Engineer: The target is the UPF0235 protein AF_2072 from Euryarchaeota, or possibly one domain of it: MREAKDGVLISVHVSPGSKEVSFSYDEWRRAVEVRIKSPAKEGKANRELLGIFRQIFGEVELVSGEKSRSKVLKGKRE

The starting design is an antibody Fv: VH: QVQLVQSGAEVKKPGASVKVSCKASGYTLFISIIHWVRQAPGQGLEWMGYIFRAFGIIKYNEKFRGKATMTSDTSASTAYMELSSLRSDDTAVYYCARDAYNPRGFDYWGQGTTVTVSS VL: DIVMTQSPSTLSASVGDRVTITCKASQDIDDDLAWYQQKPGKAPKLLISDATSLQSGVPSRFSGSGSGTEFTLTISSLQPDDFATYFCQQSYDGPITFGQGTKLEIK

Predicted starting complex, target first:
């Protein structure tokens, strides 16, 4: 994660189609690896991912990687 | 401004356990990786593991699996490390430290907690 | 585990000297190397991350170089405040490991 002027930038690697939602830290990519249940269909995976991170951050937006497994999210500082 | 404040020194007998606390203050900690590092008297630094507070992700140096148990209380901005079945060679200063994430490095350290294990 | 080997173990120097401390990794760690300063009874202080990136508030006389397996911390003009023990740290793979330290003493 990297601090930004108005939030925190979070590097995420998404593994869709998993049996359970789970987290790990990918030290190589310096990213949070997130396993989600939704299939690899772009819209469903992104909605599930954002929903999960909104529970953690309150507000979150997808900054980059809309069509990629490697994404950057921005969470509100606080 | 940013501080990691650890619990005070402990003197224990072999076989006992100890729980060290590490309280973050001076910033809103939402995502932090907190590492634990020990330093035996006159020795170098030895990494014990980390806890990724927001996600409950825990990684142990395998050397300390079963010896150390890392937990956290996110509502209190506090990380904990419990050491079990203490032996005299567990005598050390135990530090918590924040991972800067990127670039990687431990940018804030607690003051250290001295744990002394003696008969 | 990745072994980090520092040299020298002890370095005697005078104020104003240019000093160099070397850290060697047992395998390629790219630039995932940090340098710390530690004074007696104190926690380590981060000086340099990613081999070359100077931390905010660290004097510019400190610099880092290297990548792969060999890394160097340089103090261009030694000051009284710089007498301490220095550690390198890798965070590339496996358990995080530190060098054994280099004690920098007044000559």
């Amino acid at each position: 994660m990297r601090e930004a002027k108005d939030g925190v930038l979070i590097s995420v690697h998404v593994s869709p189609g998993s049996k359970e939602v789970s987290f790990s830290y990918d030290e190589w990519r310096r990213a949070v690896e997130v396993r989600i249940k939704s299939p690899a269909k772009e819209g469903k995976a992104n909605r599930e991912l954002l929903g999960i991170f909104r529970q953690i951050f309150g507000e979150v937006e997808l900054v980059s990687g809309e069509k990629s497994r490697s994404k950057v999210l921005k969470g509100k500082r606080e | 401004q940013v501080q990691l404040v650890q619990s005070g020194a402990e003197v224990k007998k072999p076989g006992a356990s100890v729980k060290v606390s590490c309280k973050a203050s001076g910033y809103t900690l939402f995502i932090s990786i907190i590492h634990w590092v020990r330093q035996a008297p006159g020795q170098g630094l030895e990494w014990m593991g980390y806890i990724f507070r927001a996600f409950g992700i825990i990684k142990y140096n395998e050397k300390f699996r079963g010896k150390a148990t890392m937990t956290s209380d996110t509502s209190a901005s506090t990380a904990y490390m419990e050491l079990s079945s203490l032996r005299s060679d567990d005598t050390a200063v135990y530090y918590c430290a924040r991972d800067a994430y990127n670039p990687r490095g431990f940018d804030y350290w607690g003051q250290g907690t001295t744990v002394t294990v003696s008969s | 585990d990745i072994v980090m080997t520092q040299s020298p173990s002890t370095l005697s120097a005078s104020v104003g000297d240019r000093v160099t401390i070397t850290c060697k990794a047992s395998q390629d760690i790219d630039d995932d190397l940090a340098w710390y300063q530690q004074k007696p009874g104190k926690a380590p202080k981060l000086l340099i991350s990613d081999a070359t990136s100077l931390q905010s508030g660290v004097p510019s006389r400190f610099s880092g170089s290297g990548s792969g397996t060999e890394f160097t911390l340089t103090i261009s003009s030694l000051q009284p405040d710089d007498f301490a023990t220095y550690f390198c740290q890798q965070s590339y793979d496996g358990p995080i490991t530190f060098g054994q330290g280099t004690k920098l003493e007044i000559k």

How does it sit on the target?

Analyst: It has no reliable placement. All structures and changes in binding here are predictions, not measurements. Numbering runs sequentially along each chain; binder residues are marked heavy or light, and the rest are the target's.

Engineer: With that as the template, what about alanine in place of heavy Ile57 and phenylalanine in place of heavy Tyr101?

Analyst: Neither original has assignable contacts. Computed binding goes down, and with the pose still unsettled, contacts cannot say why.

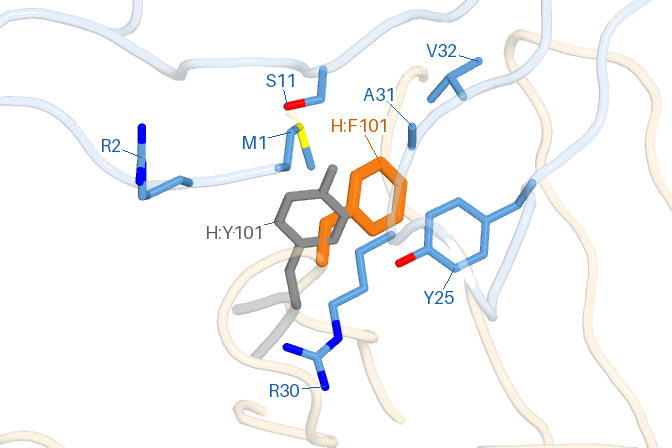
Phenylalanine (orange) in place of heavy Tyr101 (gray), with target Met1, Arg2, Tyr25 and Arg30 in blue. Here and below, any dashes link polar atoms that lie close in one sampled model; the text counts only contacts that most of the models share.

Engineer: Aspartate in place of heavy Asn102, and glycine in place of heavy Arg104?

Analyst: Again the old contacts are unknown. Predicted binding is stronger, making this the template. Heavy Asp102 forms salt bridges with Arg2 and Arg30, while the glycine grazes Arg30. Shedding positive charge and adding negative probably suits these arginines.

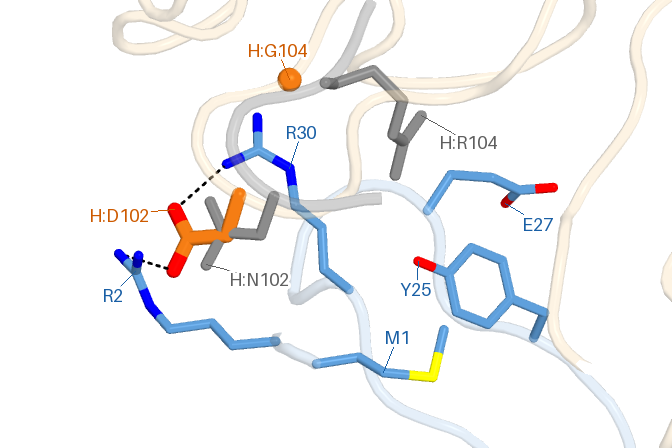
Aspartate in place of heavy Asn102 and glycine in place of heavy Arg104, with target Arg2 and Arg30.

Engineer: Glycine in place of heavy Phe55, and serine in place of heavy Arg98?

Analyst: The phenylalanine nestles among Phe23, Val32, Phe53, Ile56 and Phe57; the arginine skims Glu3. Computed binding drops sharply, and no dependable pose remains. Vacating that hydrophobic patch is the likelier cause.

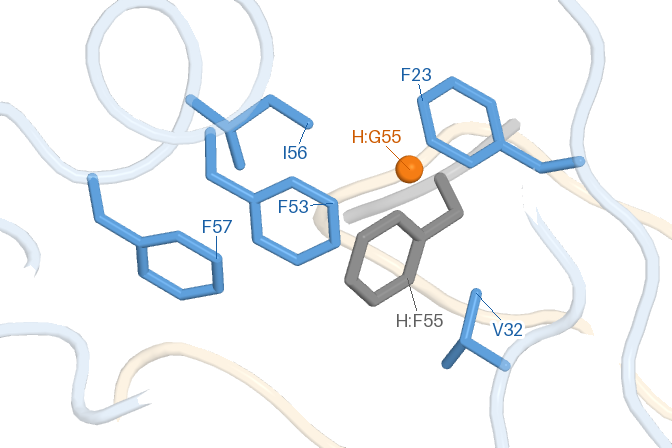
Glycine in place of heavy Phe55, laid onto the template's pose, with target Phe23, Phe53 and Phe57.

Engineer: Asparagine in place of heavy Tyr50, tyrosine in place of heavy Phe52, and tryptophan in place of light Asp50?

Analyst: Heavy Tyr50 rests on Tyr25 and hydrogen-bonds to Glu27, heavy Phe52 contacts Met1, Tyr25 and Val32, and light Asp50 pairs with Arg30. This is expected to be a much weaker binder. Its placement becomes uncertain, perhaps because three anchors change together.

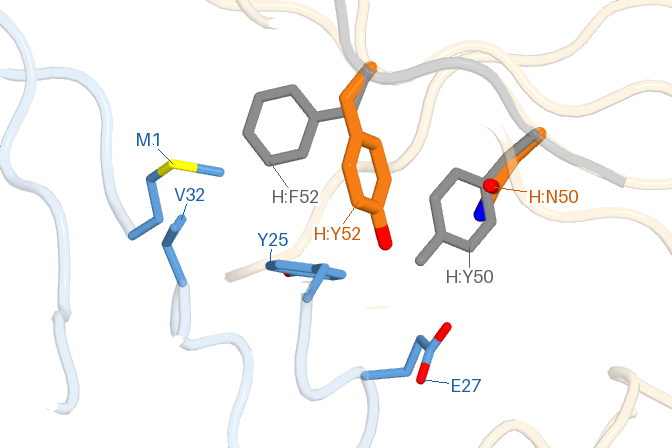
Asparagine in place of heavy Tyr50 and tyrosine in place of heavy Phe52, laid onto the template's pose, with target Tyr25 and Glu27.

Engineer: Arginine in place of light Asp32?

Analyst: The aspartate lies against Trp28 and salt-bridges Arg30. Computed binding goes up greatly, and this becomes the template. The arginine hydrogen-bonds to Trp28's backbone and packs against Trp28 and Arg30, while heavy Ile57 gains contact with Tyr25. Those gains apparently outweigh having two positive charges close together.

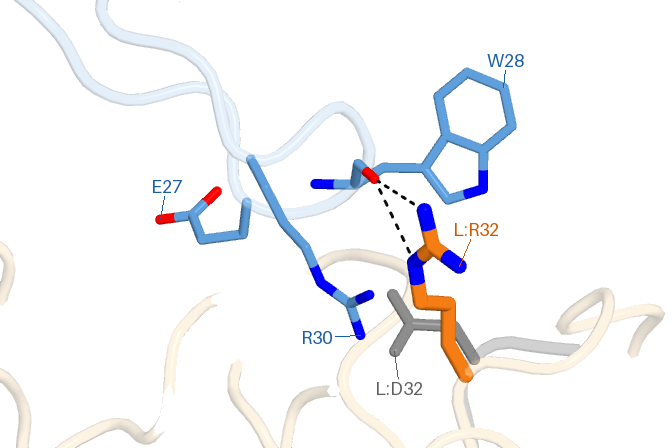
Arginine in place of light Asp32, with target Trp28 and Arg30.

Engineer: Leucine in place of heavy Ile33, asparagine in place of heavy Phe55, and glycine in place of light Arg32?

Analyst: The originals contact Tyr25, the hydrophobic patch, and Trp28 with Arg30, respectively. Predicted binding is far weaker, with no trustworthy pose. Asparagine probably suits the oily patch poorly, and glycine has none of arginine's reach.

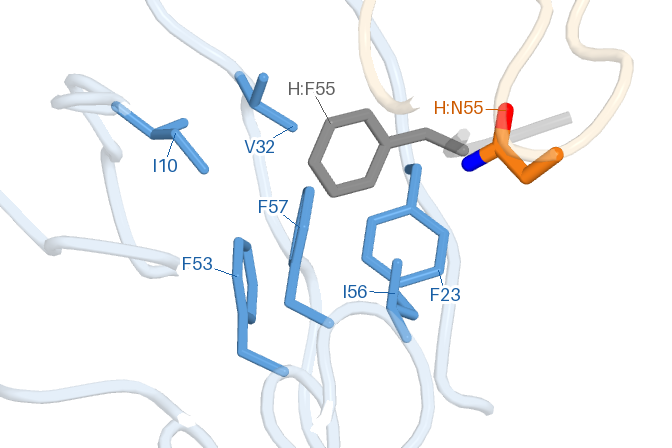
Asparagine in place of heavy Phe55, laid onto the template's pose, with target Phe23, Phe53 and Phe57.

Engineer: Methionine in place of heavy Tyr101, and alanine in place of light Gly94?

Analyst: The tyrosine contacts Arg2 and hydrogen-bonds to the backbones of Met1 and Arg30; the glycine has no steady partner. Computed binding rises, so both swaps stay. Methionine keeps a bond from its own backbone to Arg30 and settles against Met1 and Tyr25, where its flexibility may help. The alanine brushes Glu27, and light Asp93 now lies near that like charge.

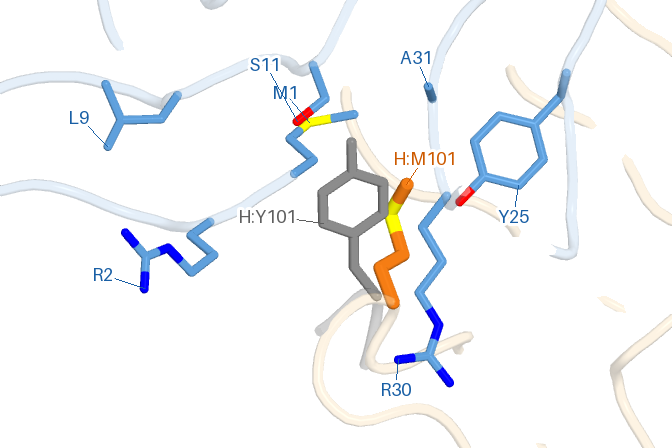
Methionine in place of heavy Tyr101, with target Met1, Tyr25 and Arg30.

Engineer: Phenylalanine in place of heavy Tyr50, and serine in place of light Arg32?

Analyst: The originals hydrogen-bond to Glu27 and Trp28's backbone, respectively. Predicted binding is much weaker. Phenylalanine preserves the packing but lacks the bonding hydroxyl, and serine hardly reaches Trp28. Either loss could matter.

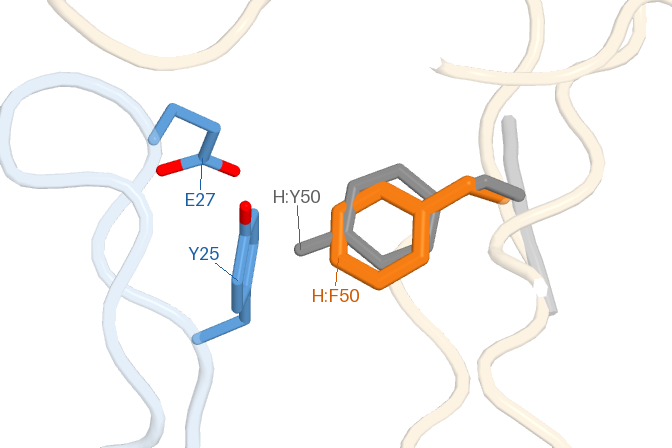
Phenylalanine in place of heavy Tyr50, with target Tyr25 and Glu27.

Engineer: Leucine in place of heavy Tyr50, and serine in place of light Asp30?

Analyst: The tyrosine holds Tyr25 and Glu27; the aspartate grazes Trp28. Computed binding goes down. Serine packs against Trp28 and heavy Lys59 bonds to Tyr25's backbone, but leucine only skims Glu27, which probably costs more.

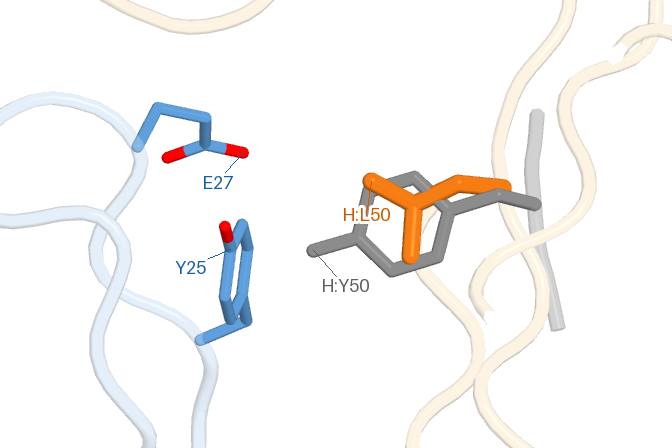
Leucine in place of heavy Tyr50, with target Tyr25 and Glu27.

Engineer: Serine in place of heavy Thr28, glutamate in place of light Ser91, and leucine in place of light Ile96?

Analyst: Only light Ser91 has steady contact, faintly, with Glu27 and Arg30. This design is expected to be a stronger binder and becomes the template. Leucine packs against Glu27, glutamate brushes Glu27, Trp28 and Arg30, and the new serine grazes Glu78. The added packing may help, although heavy Asp102 loses its Arg30 salt bridge.

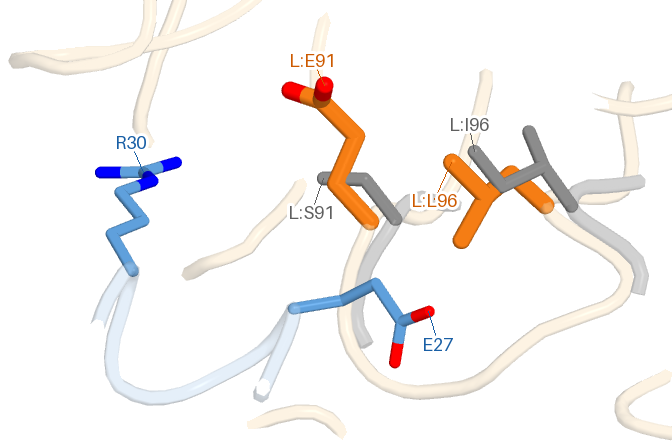
Glutamate in place of light Ser91 and leucine in place of light Ile96, with target Glu27 and Arg30.

Engineer: Glutamate in place of light Asp93?

Analyst: The aspartate sits near the similarly charged Glu27. Predicted binding is essentially unchanged, so the template stays. Glutamate keeps the charge and only brushes Glu27, suggesting that length matters little here.

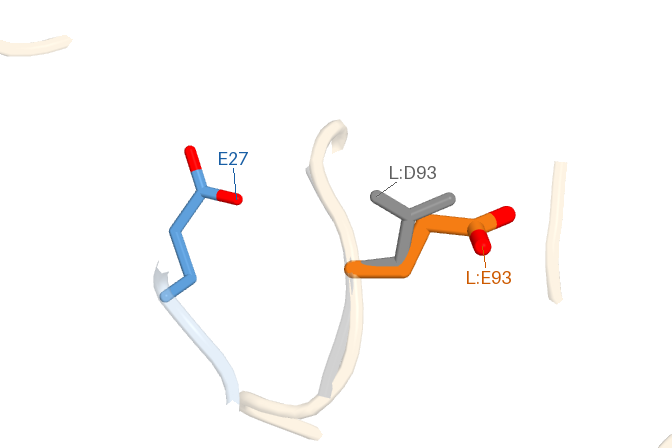
Glutamate in place of light Asp93, with target Glu27.

Engineer: Histidine in place of heavy Lys59, and alanine in place of light Asp50?

Analyst: The lysine skims Glu27; the aspartate salt-bridges Arg30. Computed binding falls steeply. Histidine still skims Glu27, but alanine cannot pair with Arg30, and heavy Tyr50 loses its packing against Glu27. The missing salt bridge is a likely contributor.

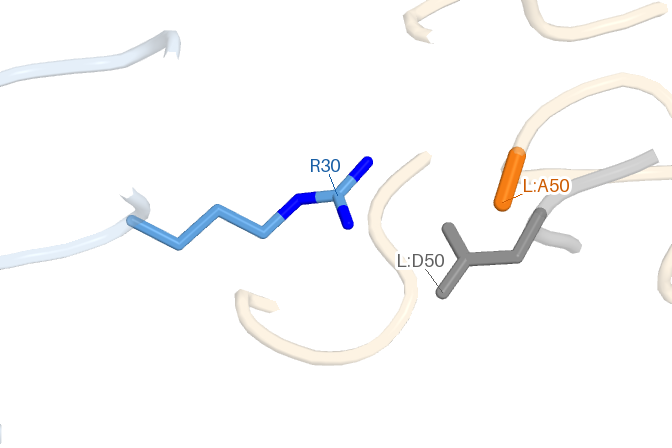
Alanine in place of light Asp50, with target Arg30.

Engineer: Proline in place of both heavy Arg53 and light Arg32, serine in place of light Glu91, and phenylalanine in place of light Leu96?

Analyst: Heavy Arg53 has no steady partner; the light residues meet the stretch from Glu27 to Arg30. Predicted binding is far weaker. Phenylalanine still contacts Glu27, but light Pro32 and light Ser91 barely reach the target, and heavy Met101 and light Asp30 lose hydrogen bonds. Losing the arginine's hold on Trp28 plausibly contributes.

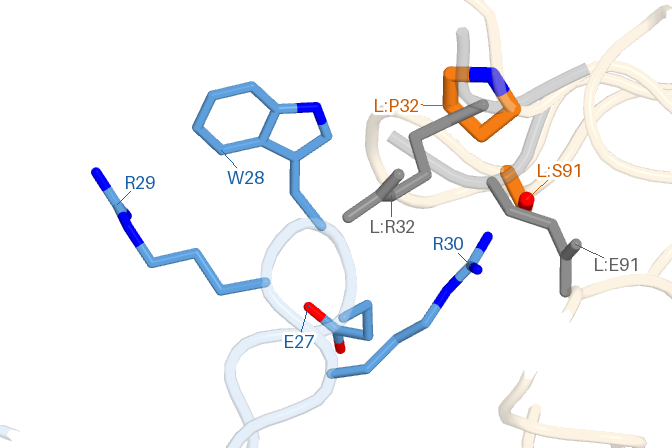
Proline in place of light Arg32 and serine in place of light Glu91, with target Trp28 and Arg30.

Engineer: Asparagine in place of heavy Asp102, and aspartate in place of light Arg32?

Analyst: In this template heavy Asp102 only brushes Met1, Arg2 and Arg30, while light Arg32 grips Trp28 and Arg30. Computed binding goes down sharply. Asparagine keeps the faint contacts, and the restored aspartate bonds to Trp28 and salt-bridges Arg30. Arginine's packing and backbone bond seem worth more than complementary charge.

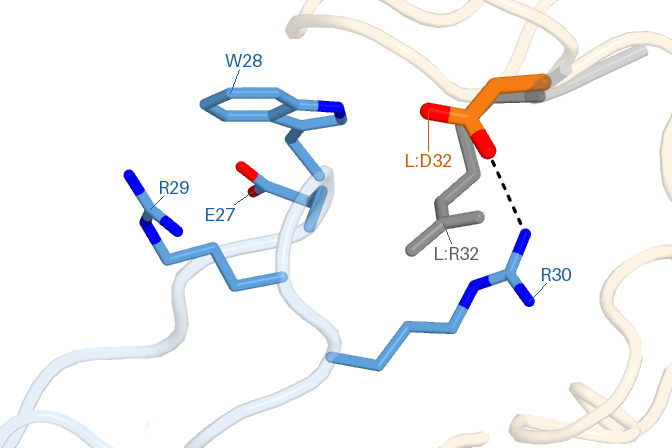
Aspartate in place of light Arg32, with target Trp28 and Arg30.

Engineer: Phenylalanine in place of heavy Leu29, proline in place of heavy Arg53, serine in place of heavy Ala100, and alanine in place of heavy Pro103?

Analyst: Of these, only heavy Pro103 meets the target, grazing Arg30. Predicted binding is stronger, and all four enter the template. None makes steady contact, but heavy Asp102 gains hydrogen bonds with Met1 and Arg30, so the benefit may come through loop shape.

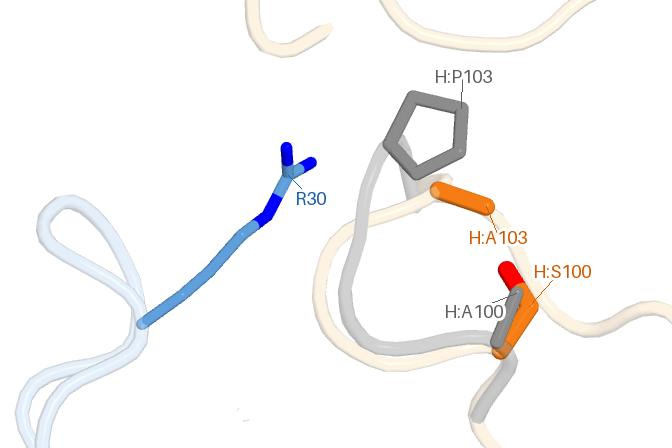
Serine in place of heavy Ala100 and alanine in place of heavy Pro103, with target Arg30.

Engineer: Methionine in place of heavy Ile31, threonine in place of heavy Ala54, valine in place of light Asp30, and glutamate in place of light Tyr92?

Analyst: The isoleucine contacts Met1, Val8 and Phe57, and the alanine skims Ile56 and Phe57. The aspartate hydrogen-bonds to Trp28, which the tyrosine leans on. A much weaker binder is expected. Both heavy replacements pack against the target, but valine loses contact and glutamate only grazes Glu27 and Trp28. Uncovering Trp28 probably hurts, as may the loss of heavy Asp102's salt bridge with Arg2.

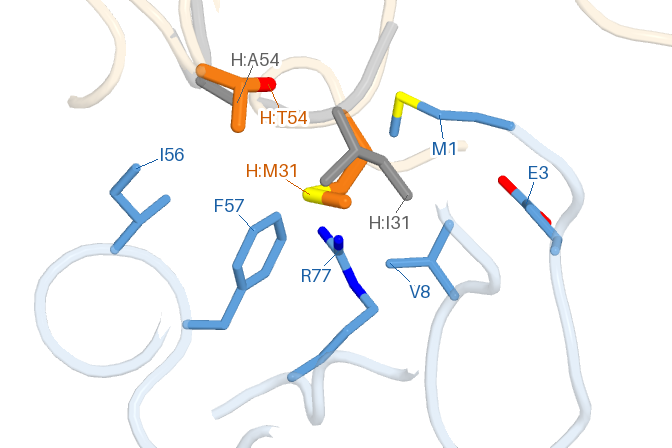
Methionine in place of heavy Ile31 and threonine in place of heavy Ala54, with target Met1, Val8 and Phe57.

Engineer: Isoleucine in place of heavy Phe30, arginine in place of heavy Ile57, asparagine in place of light Asp30, and phenylalanine in place of light Leu96?

Analyst: In order, the originals touch Ile56, Phe23 with Ser24, Trp28, and Glu27. Computed binding drops greatly. The new arginine trades packing for a Glu27 salt bridge, and the other three pack against the target. However, the light Asp30 hydrogen bond disappears and heavy Tyr50 leaves Tyr25, losses that new salt bridges apparently cannot repay.

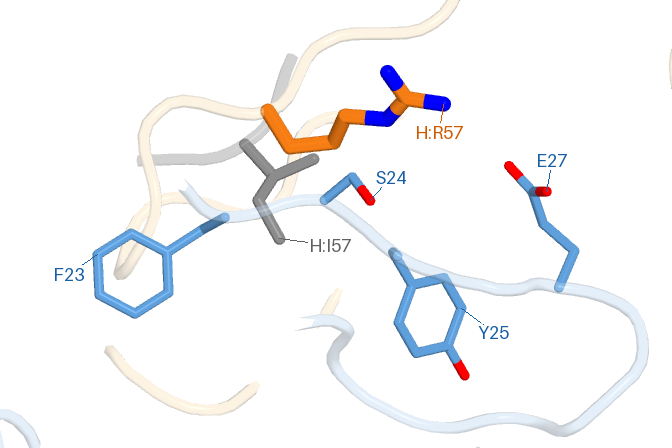
Arginine in place of heavy Ile57, with target Phe23, Ser24 and Glu27.

Engineer: Histidine in place of heavy Phe30, isoleucine in place of heavy Met101, glutamate in place of heavy Asp102, and serine in place of light Asp93?

Analyst: The phenylalanine contacts Ile56, and the methionine Met1, Tyr25 and Arg30. Heavy Asp102 bonds to Met1, Arg2 and Arg30; light Asp93 neighbors Glu27. Predicted binding is weaker. Histidine loses contact, isoleucine only brushes Met1, and serine skims Glu27. Glutamate keeps the Arg2 salt bridge but not the Met1 hydrogen bonds. A looser hold around Met1 may be responsible.

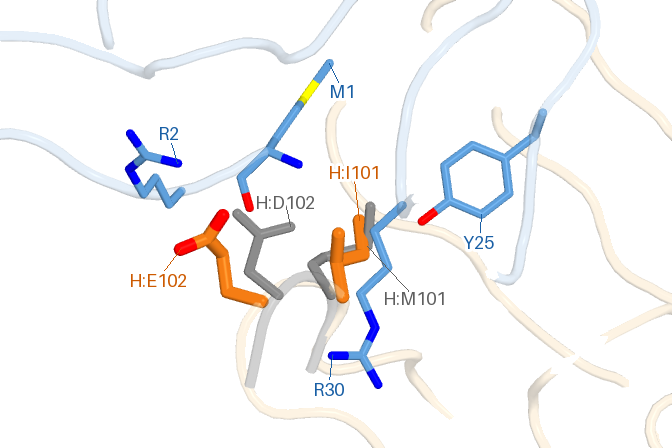
Isoleucine in place of heavy Met101 and glutamate in place of heavy Asp102, with target Met1, Arg2 and Tyr25.

Engineer: Which design comes out best overall?

Analyst: The template that introduces heavy Phe29, Pro53, Ser100 and Ala103. It also carries heavy Ser28, Met101, Asp102 and Gly104, and light Arg32, Glu91, Ala94 and Leu96. Its interface is confidently modelled, and predicted binding is far stronger than at the start.

Its sequence: VH: QVQLVQSGAEVKKPGASVKVSCKASGYSFFISIIHWVRQAPGQGLEWMGYIFPAFGIIKYNEKFRGKATMTSDTSASTAYMELSSLRSDDTAVYYCARDSMDAGGFDYWGQGTTVTVSS VL: DIVMTQSPSTLSASVGDRVTITCKASQDIDDRLAWYQQKPGKAPKLLISDATSLQSGVPSRFSGSGSGTEFTLTISSLQPDDFATYFCQQEYDAPLTFGQGTKLEIK

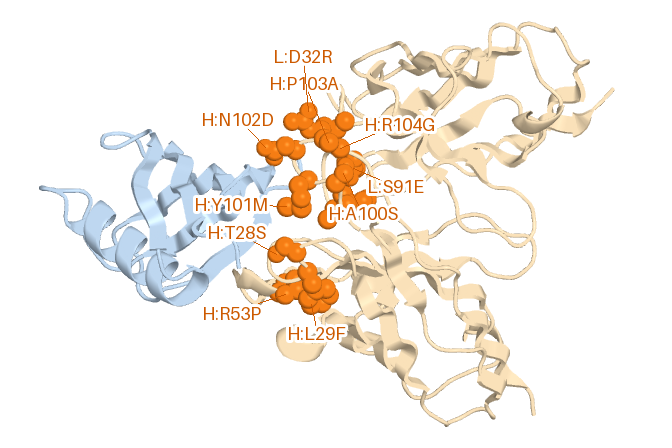
The whole complex, with the target pale blue, the binder pale orange, and side chains that differ from the start as orange spheres.

Engineer: What does this target want from a binder?

Analyst: The predictions favor hydrophobic cover from the heavy chain: heavy Phe55 in the patch around Phe23, Phe53 and Phe57, flanked by heavy Phe30, Ile31 and Ile57. Target Tyr25 is covered by heavy Ile33, Phe52 and Met101. Polar anchors complete the site, with heavy Tyr50 bonding to Glu27, heavy Asp102 engaging Met1 and Arg2, and light Asp50 pairing with Arg30. Target Trp28 is held by light Asp30, Tyr92 and Arg32, the last being the only gain traced to a single swap.

They disfavor small or polar residues at heavy 55, shorter side chains at light 32, and giving up heavy Tyr50 or light Asp50, though those lessons come mostly from combined swaps. Trading packing and hydrogen bonds for a salt bridge also fares poorly in the predictions.